The binder, an antibody Fv, covered a largely hydrophobic face of a DUF2922 domain-containing protein from Exiguobacterium. The site took in one side of a helix, the neighboring strands and the more polar loop that follows the helix.

Target sequence: MTDTKLEISFLDAFHKVVRFRLNNVKQPVDTQKVEALADFMVANDPLAKNVMEWTEIKMIEGTQTVLSEK

Starting design: VH: QVQLVQSGGEVKKPGASVKVSCKASGYTSIDIVTSWVRQAPGQGLEWMGWIFTDFDYPKYAQKVQGRVSMTIDTHTSTANMELRSLRSDDTAVYYCAKYIASGGRYDPGSFFQVWGQGTTVTVSS VL: DVVMTQSPLSLPVTLGQPASISCRSSQSLVNSNGNTSLSWFQQRPGQSPRRLIYKVSNLDSGVPDRFSGSGSGTDFTLKISRVEAEDVGVYYCMQTVKLPYTFGGGTKVEIK

Backbone model:
């Protein structure tokens, strides 16, 4: 199973890392729009996470193989 | 400049659903958030929710949670708001509104920079 | 929910005279980043709302400088230094600090 996630990393007012993840992101990803979203989240803090700046935007892609089930 | 064009007005019966569309005409290079606001006849503005435009990440006002869906059709670049289980008190003009960045850094507090023309939804028994 | 209370509800003014509209929030509108997310909108008769001011005092593009905003914390004011006929309409304050975002009840400005 393959999925793609977009992750934006922030620092809060106490310099702790806060991560925001979006699942099932359609590609190709427009970097300018993702940066604008990150800037919007810093400016407005719409999720009330006390974020002060963003530090990293990355794509996370992975394959999952079931090893065992009951 | 940029205009938001909404679908035409509708008359509905209680219990039905309505879908209002919103499409930007003109330049829209940075379009982060689409918001939906309604206004009942003779009354003020009520925020219904927003969606991150390209990321299918909606947030809804509690008052309409469970009855509303906000989506983006990326093929047509059209925002859609569907309100289900309509009641007579859902009669209102429904507006879409967006922040449109003009190629620069995002300016804090810049919600609702451009508004659609409004879509009248009438719910009558 | 953050309650936004506007006064007056109706404001008849004489052309060329100043107008002042008050907005009070039930809690501070200062974000965690120090910005105060309070906006003012104008809705002319039969038209969609239009943003006039964001972050308390910043005029939006194309808005005449006879409009000004001020305030802090929970108390905010929109002023029109000299009212013109085109300023007739309903004015709303709005907070975008805490979900759900909320508007004031509106102030109707009309020429007497």
């Amino acid at each position: 199973m393959t999925d793609t996630k977009l992750e934006i990393s922030f620092l809060d007012a106490f310099h702790k890392v806060v991560r925001f993840r979006l699942n099932n992101v359609k590609q190709p990803v427009d970097t300018q729009k993702v940066e604008a979203l990150a800037d919007f989240m810093v400016a407005n803090d719409p999720l009330a996470k006390n974020v002060m700046e963003w530090t990293e935007i990355k794509m996370i892609e992975g394959t999952q193989t079931v090893l065992s089930e009951k | 400049q940029v205009q938001l064009v909404q679908s035409g007005g509708e008359v509905k019966k209680p219990g039905a659903s309505v879908k209002v569309s919103c499409k930007a005409s003109g330049y829209t290079s940075i379009d982060i958030v689409t918001s939906w606001v309604r206004q009942a006849p003779g009354q003020g503005l009520e925020w219904m929710g927003w969606i991150f435009t390209d990321f299918d990440y909606p947030k809804y006002a509690q008052k309409v949670q469970g009855r509303v869906s906000m989506t983006i059709d990326t093929h047509t670049s059209t925002a859609n708001m569907e309100l289900r289980s309509l009641r007579s008190d859902d009669t209102a003009v429904y507006y879409c509104a967006k922040y449109i960045a003009s190629g620069g850094r995002y300016d804090p507090g810049s919600f609702f920079q451009v508004w659609g023309q409004g879509t009248t939804v009438t719910v009558s028994s | 929910d953050v309650v936004m209370t506007q006064s007056p509800l109706s404001l008849p003014v004489t052309l060329g005279q100043p107008a002042s509209i008050s907005c009070r929030s039930s809690q501070s509108l200062v974000n965690s980043n120090g910005n105060t997310s309070l906006s003012w909108f104008q809705q002319r008769p039969g038209q969609s709302p239009r943003r006039l001011i964001y972050k308390v005092s910043n005029l939006d593009s194309g808005v005449p400088d006879r409009f000004s905003g001020s305030g802090s914390g929970t108390d905010f004011t929109l002023k029109i230094s000299r009212v013109e006929a085109e300023d007739v309409g309903v004015y709303y304050c709005m907070q975008t600090v805490k979900l759900p975002y909320t508007f004031g009840g509106g102030t109707k400005v009309e020429i007497k």

Every structure described here, like every gain, loss or neutral effect, was a computational estimate rather than a measurement. Binder residues carry H: or L: for the heavy or light chain and are numbered sequentially along each, not by an antibody scheme; target residues have no prefix. Each variant was built on and compared with the reference, the best design up to that point.

## Variant 1

H:aspartate 54 was changed to tryptophan, H:arginine 105 to histidine, H:tyrosine 106 to isoleucine and L:asparagine 31 to tyrosine. H:Asp54 and H:Arg105 had formed salt bridges with Lys33 and Asp39, respectively. H:Tyr106 had rested on Asp39 and Ala43, and L:Asn31 had grazed Ala43 and Asn44.

The predicted effect was strongly unfavorable for binding. No reliable pose emerged; removing both salt bridges may have contributed.

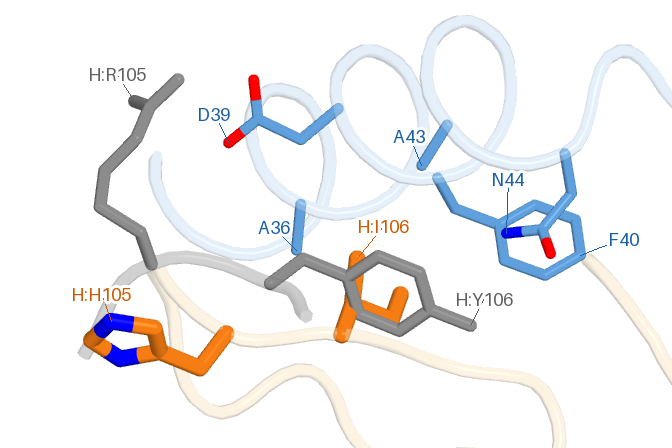
H:tyrosine 106 to isoleucine and H:arginine 105 to histidine near Asp39 and Ala43, with old side chains gray, new ones orange and target residues blue. Only one of the repeated predictions is pictured each time, with dashes for its possible hydrogen bonds; the text goes by what most predictions agree on, which may be fewer bonds.

## Variant 2

H:tryptophan 50 went to methionine, H:phenylalanine 55 to leucine, H:tyrosine 57 to glutamate and H:glycine 109 to valine. The three CDR-H2 aromatics had together covered Leu6, Phe20, Leu22, Val34, Leu37, Pro46 and Leu47, while H:Gly109 had brushed Asn44.

These changes severely undermined the modelled interaction. The binder could not be placed confidently, plausibly because that hydrophobic patch lost much of its aromatic cover.

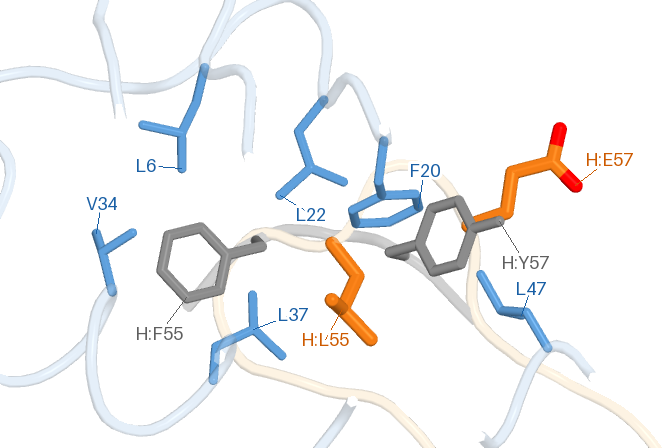
H:phenylalanine 55 to leucine and H:tyrosine 57 to glutamate, overlaid on the reference pose near Phe20, Leu22 and Leu37.

## Variant 3

H:serine 29 and H:isoleucine 32 were both changed to glutamate, H:tyrosine 106 to histidine and H:glycine 109 to tyrosine. H:Ile32 had sat against Ala36, Leu37 and Phe40, and H:Tyr106 against Asp39 and Ala43. H:Ser29 had only skimmed Lys33, and H:Gly109 Asn44.

In the prediction, the combination seemed highly unfavorable to binding. Its pose was uncertain, though a charge at the nonpolar H:32 site was one likely cost.

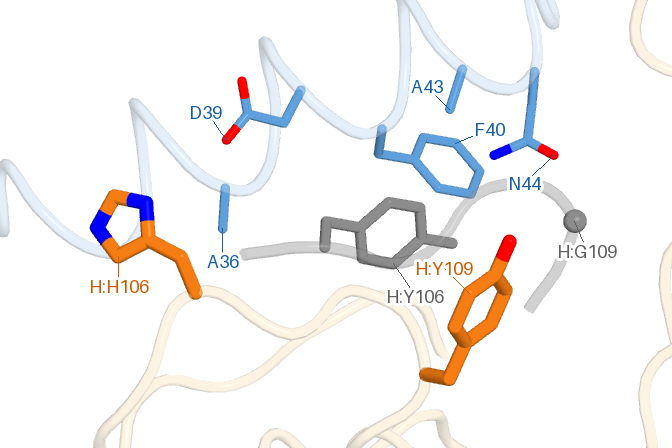
H:tyrosine 106 to histidine and H:glycine 109 to tyrosine, overlaid on the reference pose near Asp39, Ala43 and Asn44.

## Variant 4

H:serine 29, a CDR-H1 residue just within reach of Lys33, was changed to alanine.

The change largely spared predicted affinity, but was not kept. The alanine made no lasting contact, suggesting that the hydroxyl had mattered little at this edge of the interface.

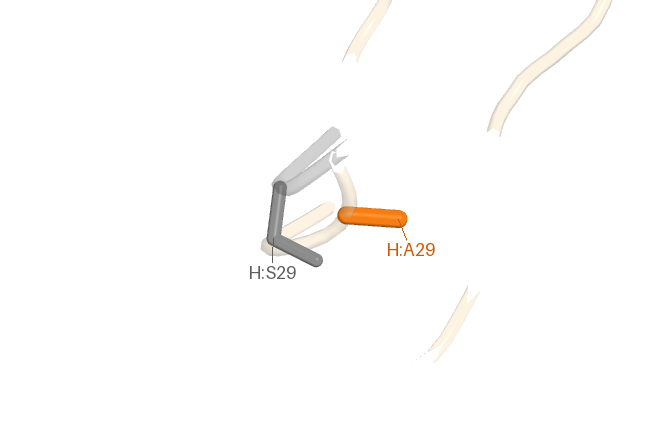
H:serine 29 to alanine, with the reference overlaid on the new pose and no target residue close enough to draw.

## Variant 5

H:tyrosine 57 was changed to aspartate. Its ring had lain against Phe20, Leu22 and Leu47.

The bottom line was much poorer predicted binding, with no dependable pose. A short carboxylate presumably could not cover these hydrophobic side chains and was costly to strip of water.

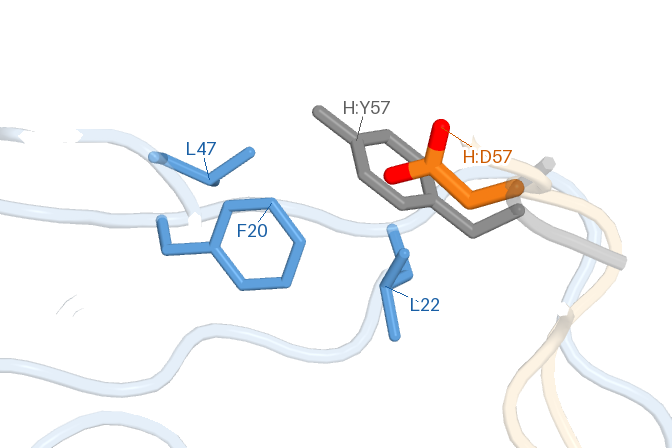
H:tyrosine 57 to aspartate, overlaid on the reference pose beside Phe20, Leu22 and Leu47.

## Variant 6

L:asparagine 35, in CDR-L1, was changed to serine. It had made only glancing contact with Ala43.

This left the design a weaker binder in the model, with its placement unresolved. So marginal a contact did not explain the loss.

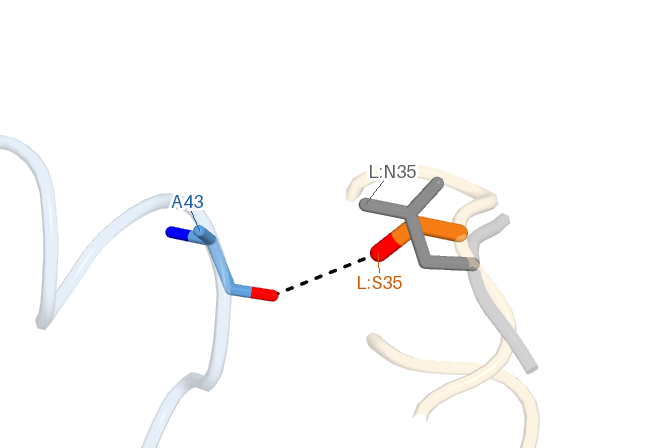
L:asparagine 35 to serine beside Ala43.

## Variant 7

H:isoleucine 32, which had met the helix at Ala36, Leu37 and Phe40, was changed to methionine.

The computed effect was unfavorable for binding, and no trustworthy pose resulted. Methionine is also hydrophobic, so the site probably preferred a compact, branched shape to a longer, flexible one.

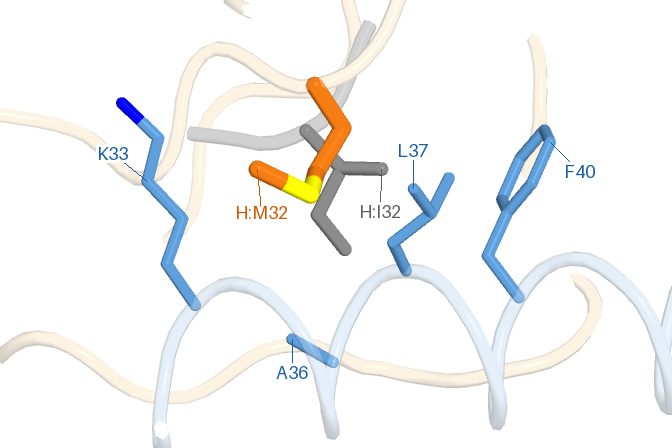
H:isoleucine 32 to methionine beside Ala36, Leu37 and Phe40.

## Variant 8

L:threonine 96, in CDR-L3, was changed to valine. It had lightly touched Asn44.

Owing to this change, the predicted interaction was undermined and the pose became uncertain. Valine swaps a hydroxyl for a methyl, which hinted at a polar role that the contacts did not reveal.

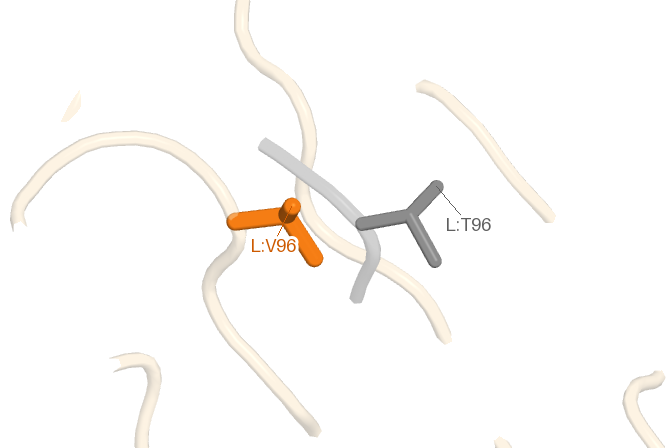
L:threonine 96 to valine, with no target residue close enough to draw.

## Variant 9

H:phenylalanine 52 was changed to tryptophan. It had nestled among Phe20, Leu37 and Met41.

Placed in the reference, tryptophan seemed unfavorable to modelled binding. No clear pose was obtained; the larger ring may have crowded the site.

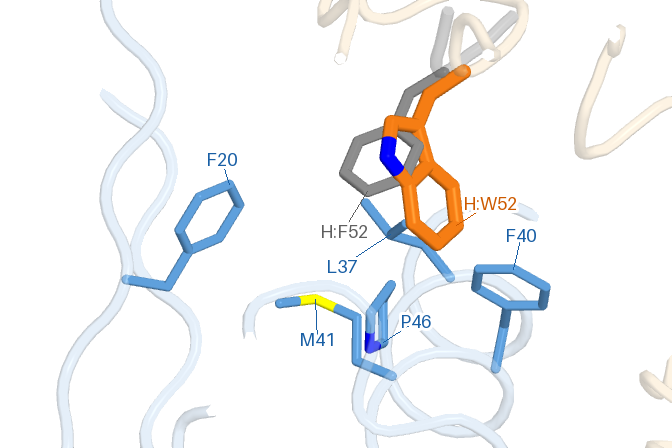
H:phenylalanine 52 to tryptophan among Phe20, Leu37 and Met41.

## Variant 10

L:serine 37, a CDR-L1 residue with no consistent target contact, was changed to tyrosine.

The change boosted predicted affinity, and this variant replaced the starting design as the reference. L:Tyr37 lay along Ala43, Asn44 and Asp45 and hydrogen-bonded to the Ala43 backbone, apparently spanning a gap that serine could not. Further hydrogen bonds joined L:Asn31 to Asp45, L:Asn33 to the Val51 backbone and L:Lys55 to the Ala43 backbone. L:Asn33 gave up its bond to Val42, while H:Asp54 and H:Tyr106 lost packing against Lys33 and Ala43, respectively.

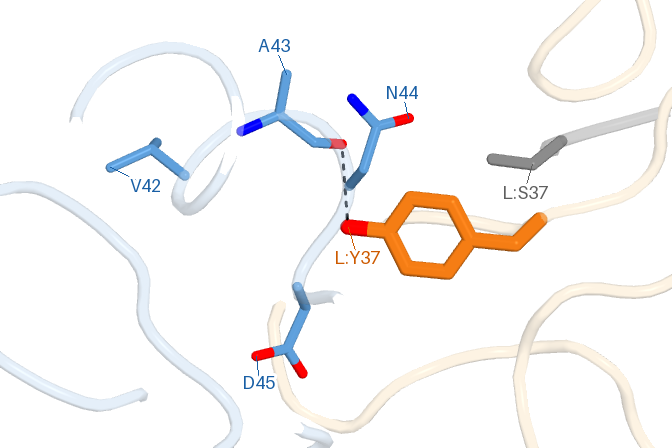
L:serine 37 to tyrosine beside Ala43, Asn44 and Asp45.

## Variant 11

H:isoleucine 32 went to proline, H:phenylalanine 52 to leucine, H:tyrosine 99 to tryptophan and H:arginine 105 to lysine. H:Ile32 had contacted Ala36, Leu37 and Phe40, and H:Phe52 had met Phe20, Leu37 and Pro46. H:Tyr99 had leaned on Phe40, while H:Arg105 no longer had a stable partner.

The set left an about equally good predicted binder and was not kept. H:Leu52 met Phe40, H:Lys105 grazed Ala36, and H:Pro32 and H:Trp99 held no lasting contact. The pose differed, so the result said little about tolerance in the earlier arrangement.

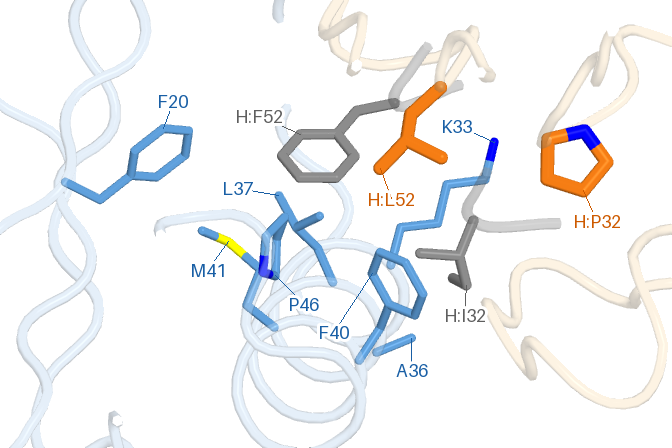
H:phenylalanine 52 to leucine and H:isoleucine 32 to proline near Phe20, Leu37 and Phe40.

## Variant 12

H:aspartate 107, in CDR-H3 and without a persistent target contact, was changed to glycine.

The computed effect was favorable for binding, making this the reference. The glycine also stayed clear of the target, but H:Phe111 traded Asp39 for Pro46, and L:Ser32 gained a hydrogen bond to Asn50. Added flexibility or the lost charge may have let the loop settle better.

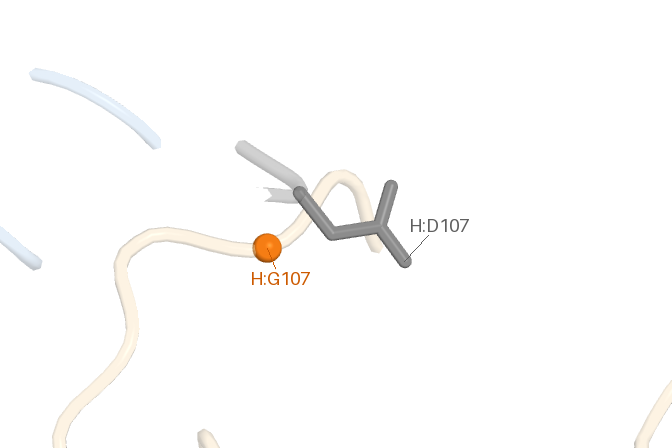
H:aspartate 107 to glycine, with the earlier binder overlaid on the new pose and no target residue close enough to draw.

## Variant 13

H:isoleucine 32 was changed to proline, H:glycine 109 to tyrosine, L:serine 32 to arginine and L:asparagine 33 to serine. H:Ile32 had covered Ala36, Leu37 and Phe40, and H:Gly109 had skimmed Ala43 and Asn44. L:Ser32 had bonded to Asn50, and L:Asn33 had rested on Met52.

Together they badly undermined the predicted interaction. L:Arg32 reached Phe14 and touched Asn50 without the hydrogen bond, L:Ser33 kept Met52, and H:Tyr109 found no stable partner. H:Pro32 lost Phe40, H:Ile30 lost Ala36 and H:Phe111 lost Pro46, so thinner hydrophobic packing was a plausible cause.

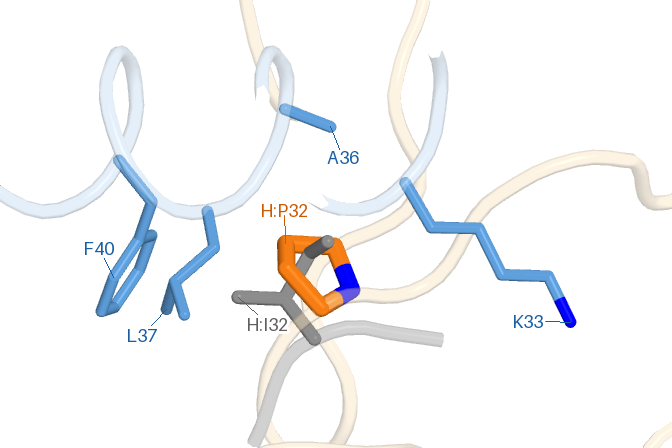
H:isoleucine 32 to proline beside Ala36, Leu37 and Phe40.

## Variant 14

H:tyrosine 57 went to lysine, L:asparagine 35 to phenylalanine, L:lysine 55 to proline and L:threonine 96 to isoleucine. H:Tyr57 had covered Phe20, Leu22 and Leu47, and L:Lys55 had bonded to the Ala43 backbone. L:Asn35 had brushed Ala43, and L:Thr96 Asn44.

This set appeared very unfavorable to predicted binding and gave no credible pose. Losing the aromatic ring or the backbone bond could have contributed.

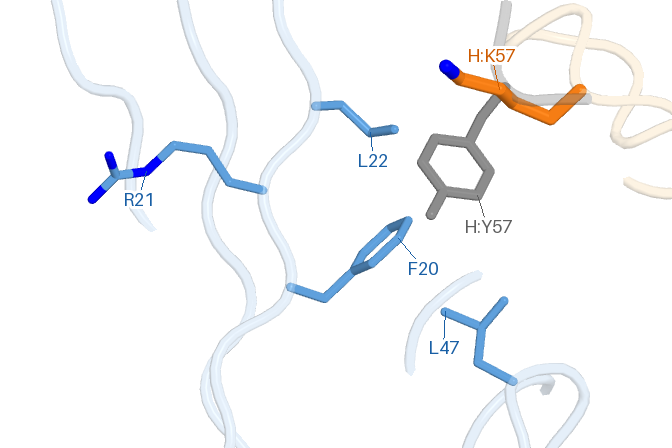
H:tyrosine 57 to lysine beside Phe20, Leu22 and Leu47.

## Variant 15

H:isoleucine 32 was changed to aspartate, H:aspartate 54 to asparagine, H:tyrosine 106 to phenylalanine and H:phenylalanine 111 to leucine. H:Asp54 had paired with Lys33, and the others had collectively touched Ala36, Leu37, Asp39, Phe40, Asn44 and Pro46.

The changes sharply compromised computed affinity and left the pose undetermined. A carboxylate at H:32 was again a suspect, as was the missing salt bridge.

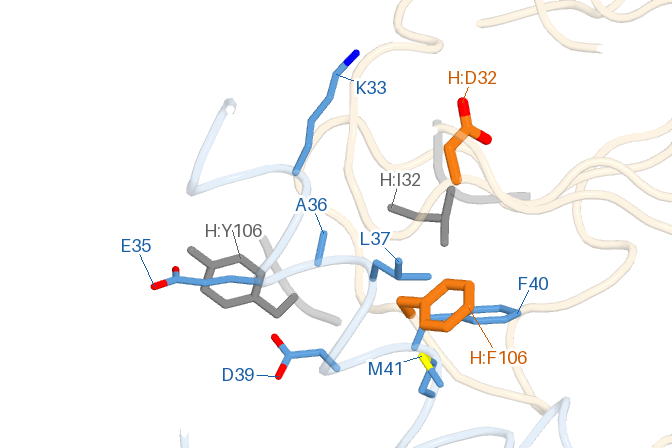
H:tyrosine 106 to phenylalanine and H:isoleucine 32 to aspartate, overlaid on the reference pose near Ala36, Asp39 and Phe40.

## Variant 16

H:aspartate 54 went to glycine, H:glycine 109 to asparagine, L:serine 32 to alanine and L:tyrosine 37 back to serine. H:Asp54 had paired with Lys33, H:Gly109 had grazed Ala43 and Asn44, and L:Ser32 had bonded to Asn50. L:Tyr37 had spanned Ala43 to Asp45.

The net result was far poorer predicted binding. H:Asn109 hydrogen-bonded to Asp39, but H:Gly54 lost Lys33, L:Ala32 merely touched Asn50 and L:Ser37 scarcely reached Asn44. H:Phe111 shifted from Pro46 to Asp39, H:Phe55 lost Val34 and H:Tyr106 lost Ala36. The new bond probably could not offset these losses.

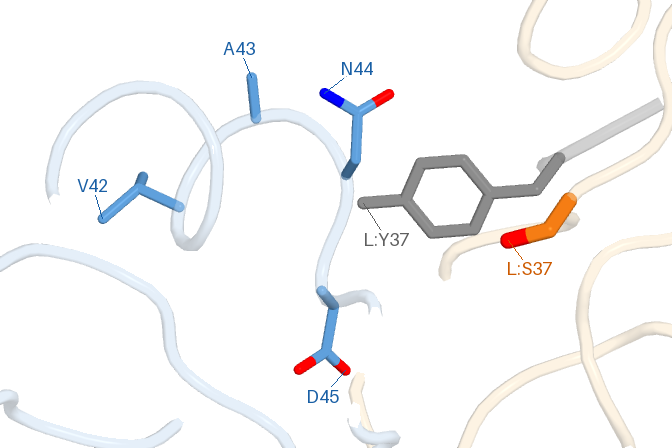
L:tyrosine 37 to serine beside Ala43, Asn44 and Asp45.

## Variant 17

H:phenylalanine 52 was changed to leucine, H:phenylalanine 55 and H:arginine 105 to tyrosine, and L:serine 32 to leucine. H:Phe52 had touched Phe20, Leu37, Phe40, Met41 and Pro46, while H:Phe55 had met Leu6, Leu22, Lys33, Val34 and Leu37. L:Ser32 had bonded to Asn50, and H:Arg105 had lacked a stable contact.

This left a stronger predicted binder, which became the reference. H:Leu52 retained Phe20 and Leu37, H:Tyr55 contacted Leu6, Leu22, Leu37 and now Val25, and H:Tyr105 remained unengaged. L:Leu32 lay against Phe14 and Asn50. The new nonpolar contacts may have helped, though no single change could be credited.

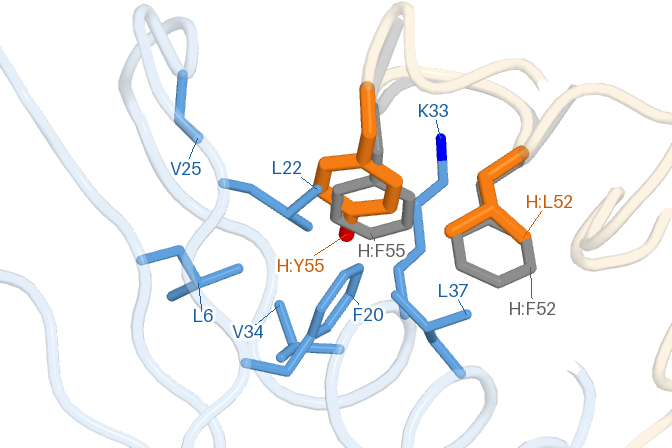
H:phenylalanine 55 to tyrosine and H:phenylalanine 52 to leucine near Phe20, Leu22, Val25 and Leu37.

## Variant 18

H:isoleucine 32, still seated against Ala36, Leu37 and Phe40, was changed to threonine.

The modelled effect was strongly unfavorable for binding. Threonine kept Ala36 and Leu37 but lost Phe40, suggesting that branching was insufficient without isoleucine's length and nonpolar surface.

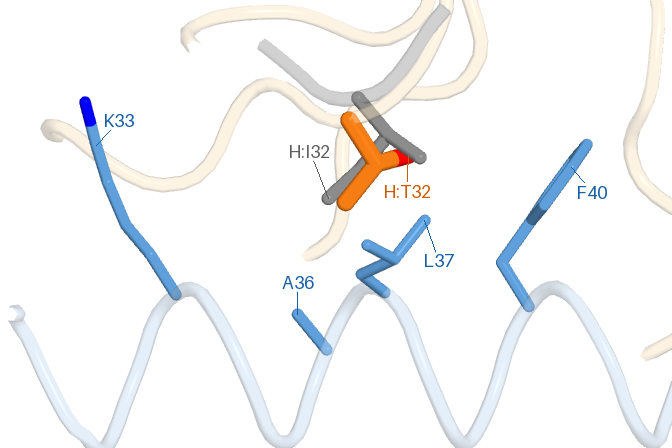
H:isoleucine 32 to threonine beside Ala36, Leu37 and Phe40.

## What the predictions favored

Variant 17 was the best design and was predicted to bind far better than the start. It carried H:Leu52, H:Tyr55, H:Tyr105, H:Gly107, L:Leu32 and L:Tyr37.

Final design: VH: QVQLVQSGGEVKKPGASVKVSCKASGYTSIDIVTSWVRQAPGQGLEWMGWILTDYDYPKYAQKVQGRVSMTIDTHTSTANMELRSLRSDDTAVYYCAKYIASGGYYGPGSFFQVWGQGTTVTVSS VL: DVVMTQSPLSLPVTLGQPASISCRSSQSLVNLNGNTYLSWFQQRPGQSPRRLIYKVSNLDSGVPDRFSGSGSGTDFTLKISRVEAEDVGVYYCMQTVKLPYTFGGGTKVEIK

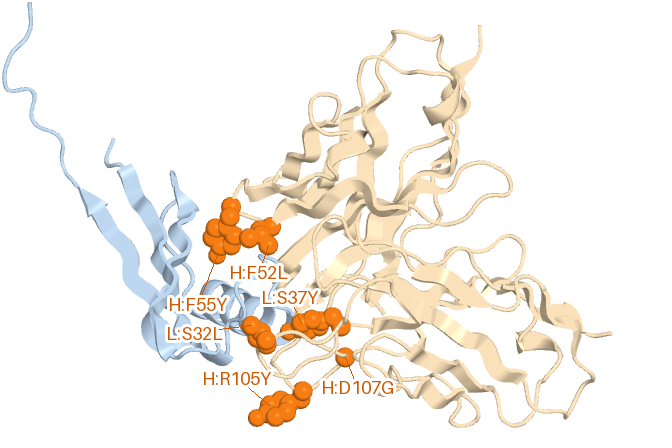
The final complex, with the target pale blue, the binder pale orange and side chains that differ from the start as orange spheres.

The predictions favored close-fitting hydrophobic side chains over the helix and strands: isoleucine at H:32 reaching Phe40, tyrosine at H:57 over Phe20, Leu22 and Leu47, an aromatic at H:55, and leucine or phenylalanine at H:52. H:Tyr99 and H:Phe111 also flanked Phe40, and H:Asp54 kept its salt bridge with Lys33, although these three were never changed alone.

Where the helix gave way to the loop, they favored hydrogen-bonding side chains with enough reach, particularly tyrosine at L:37 against the Ala43 backbone, accompanied by L:Lys55 and L:Asn31. Glycine was preferred to aspartate at H:107, probably through an indirect effect.

They argued against charge on the hydrophobic patch, methionine or threonine at H:32, and extra bulk at H:52. Even light contact did not make a position free to change, since conservative replacements of L:Asn35 and L:Thr96 each lowered predicted binding.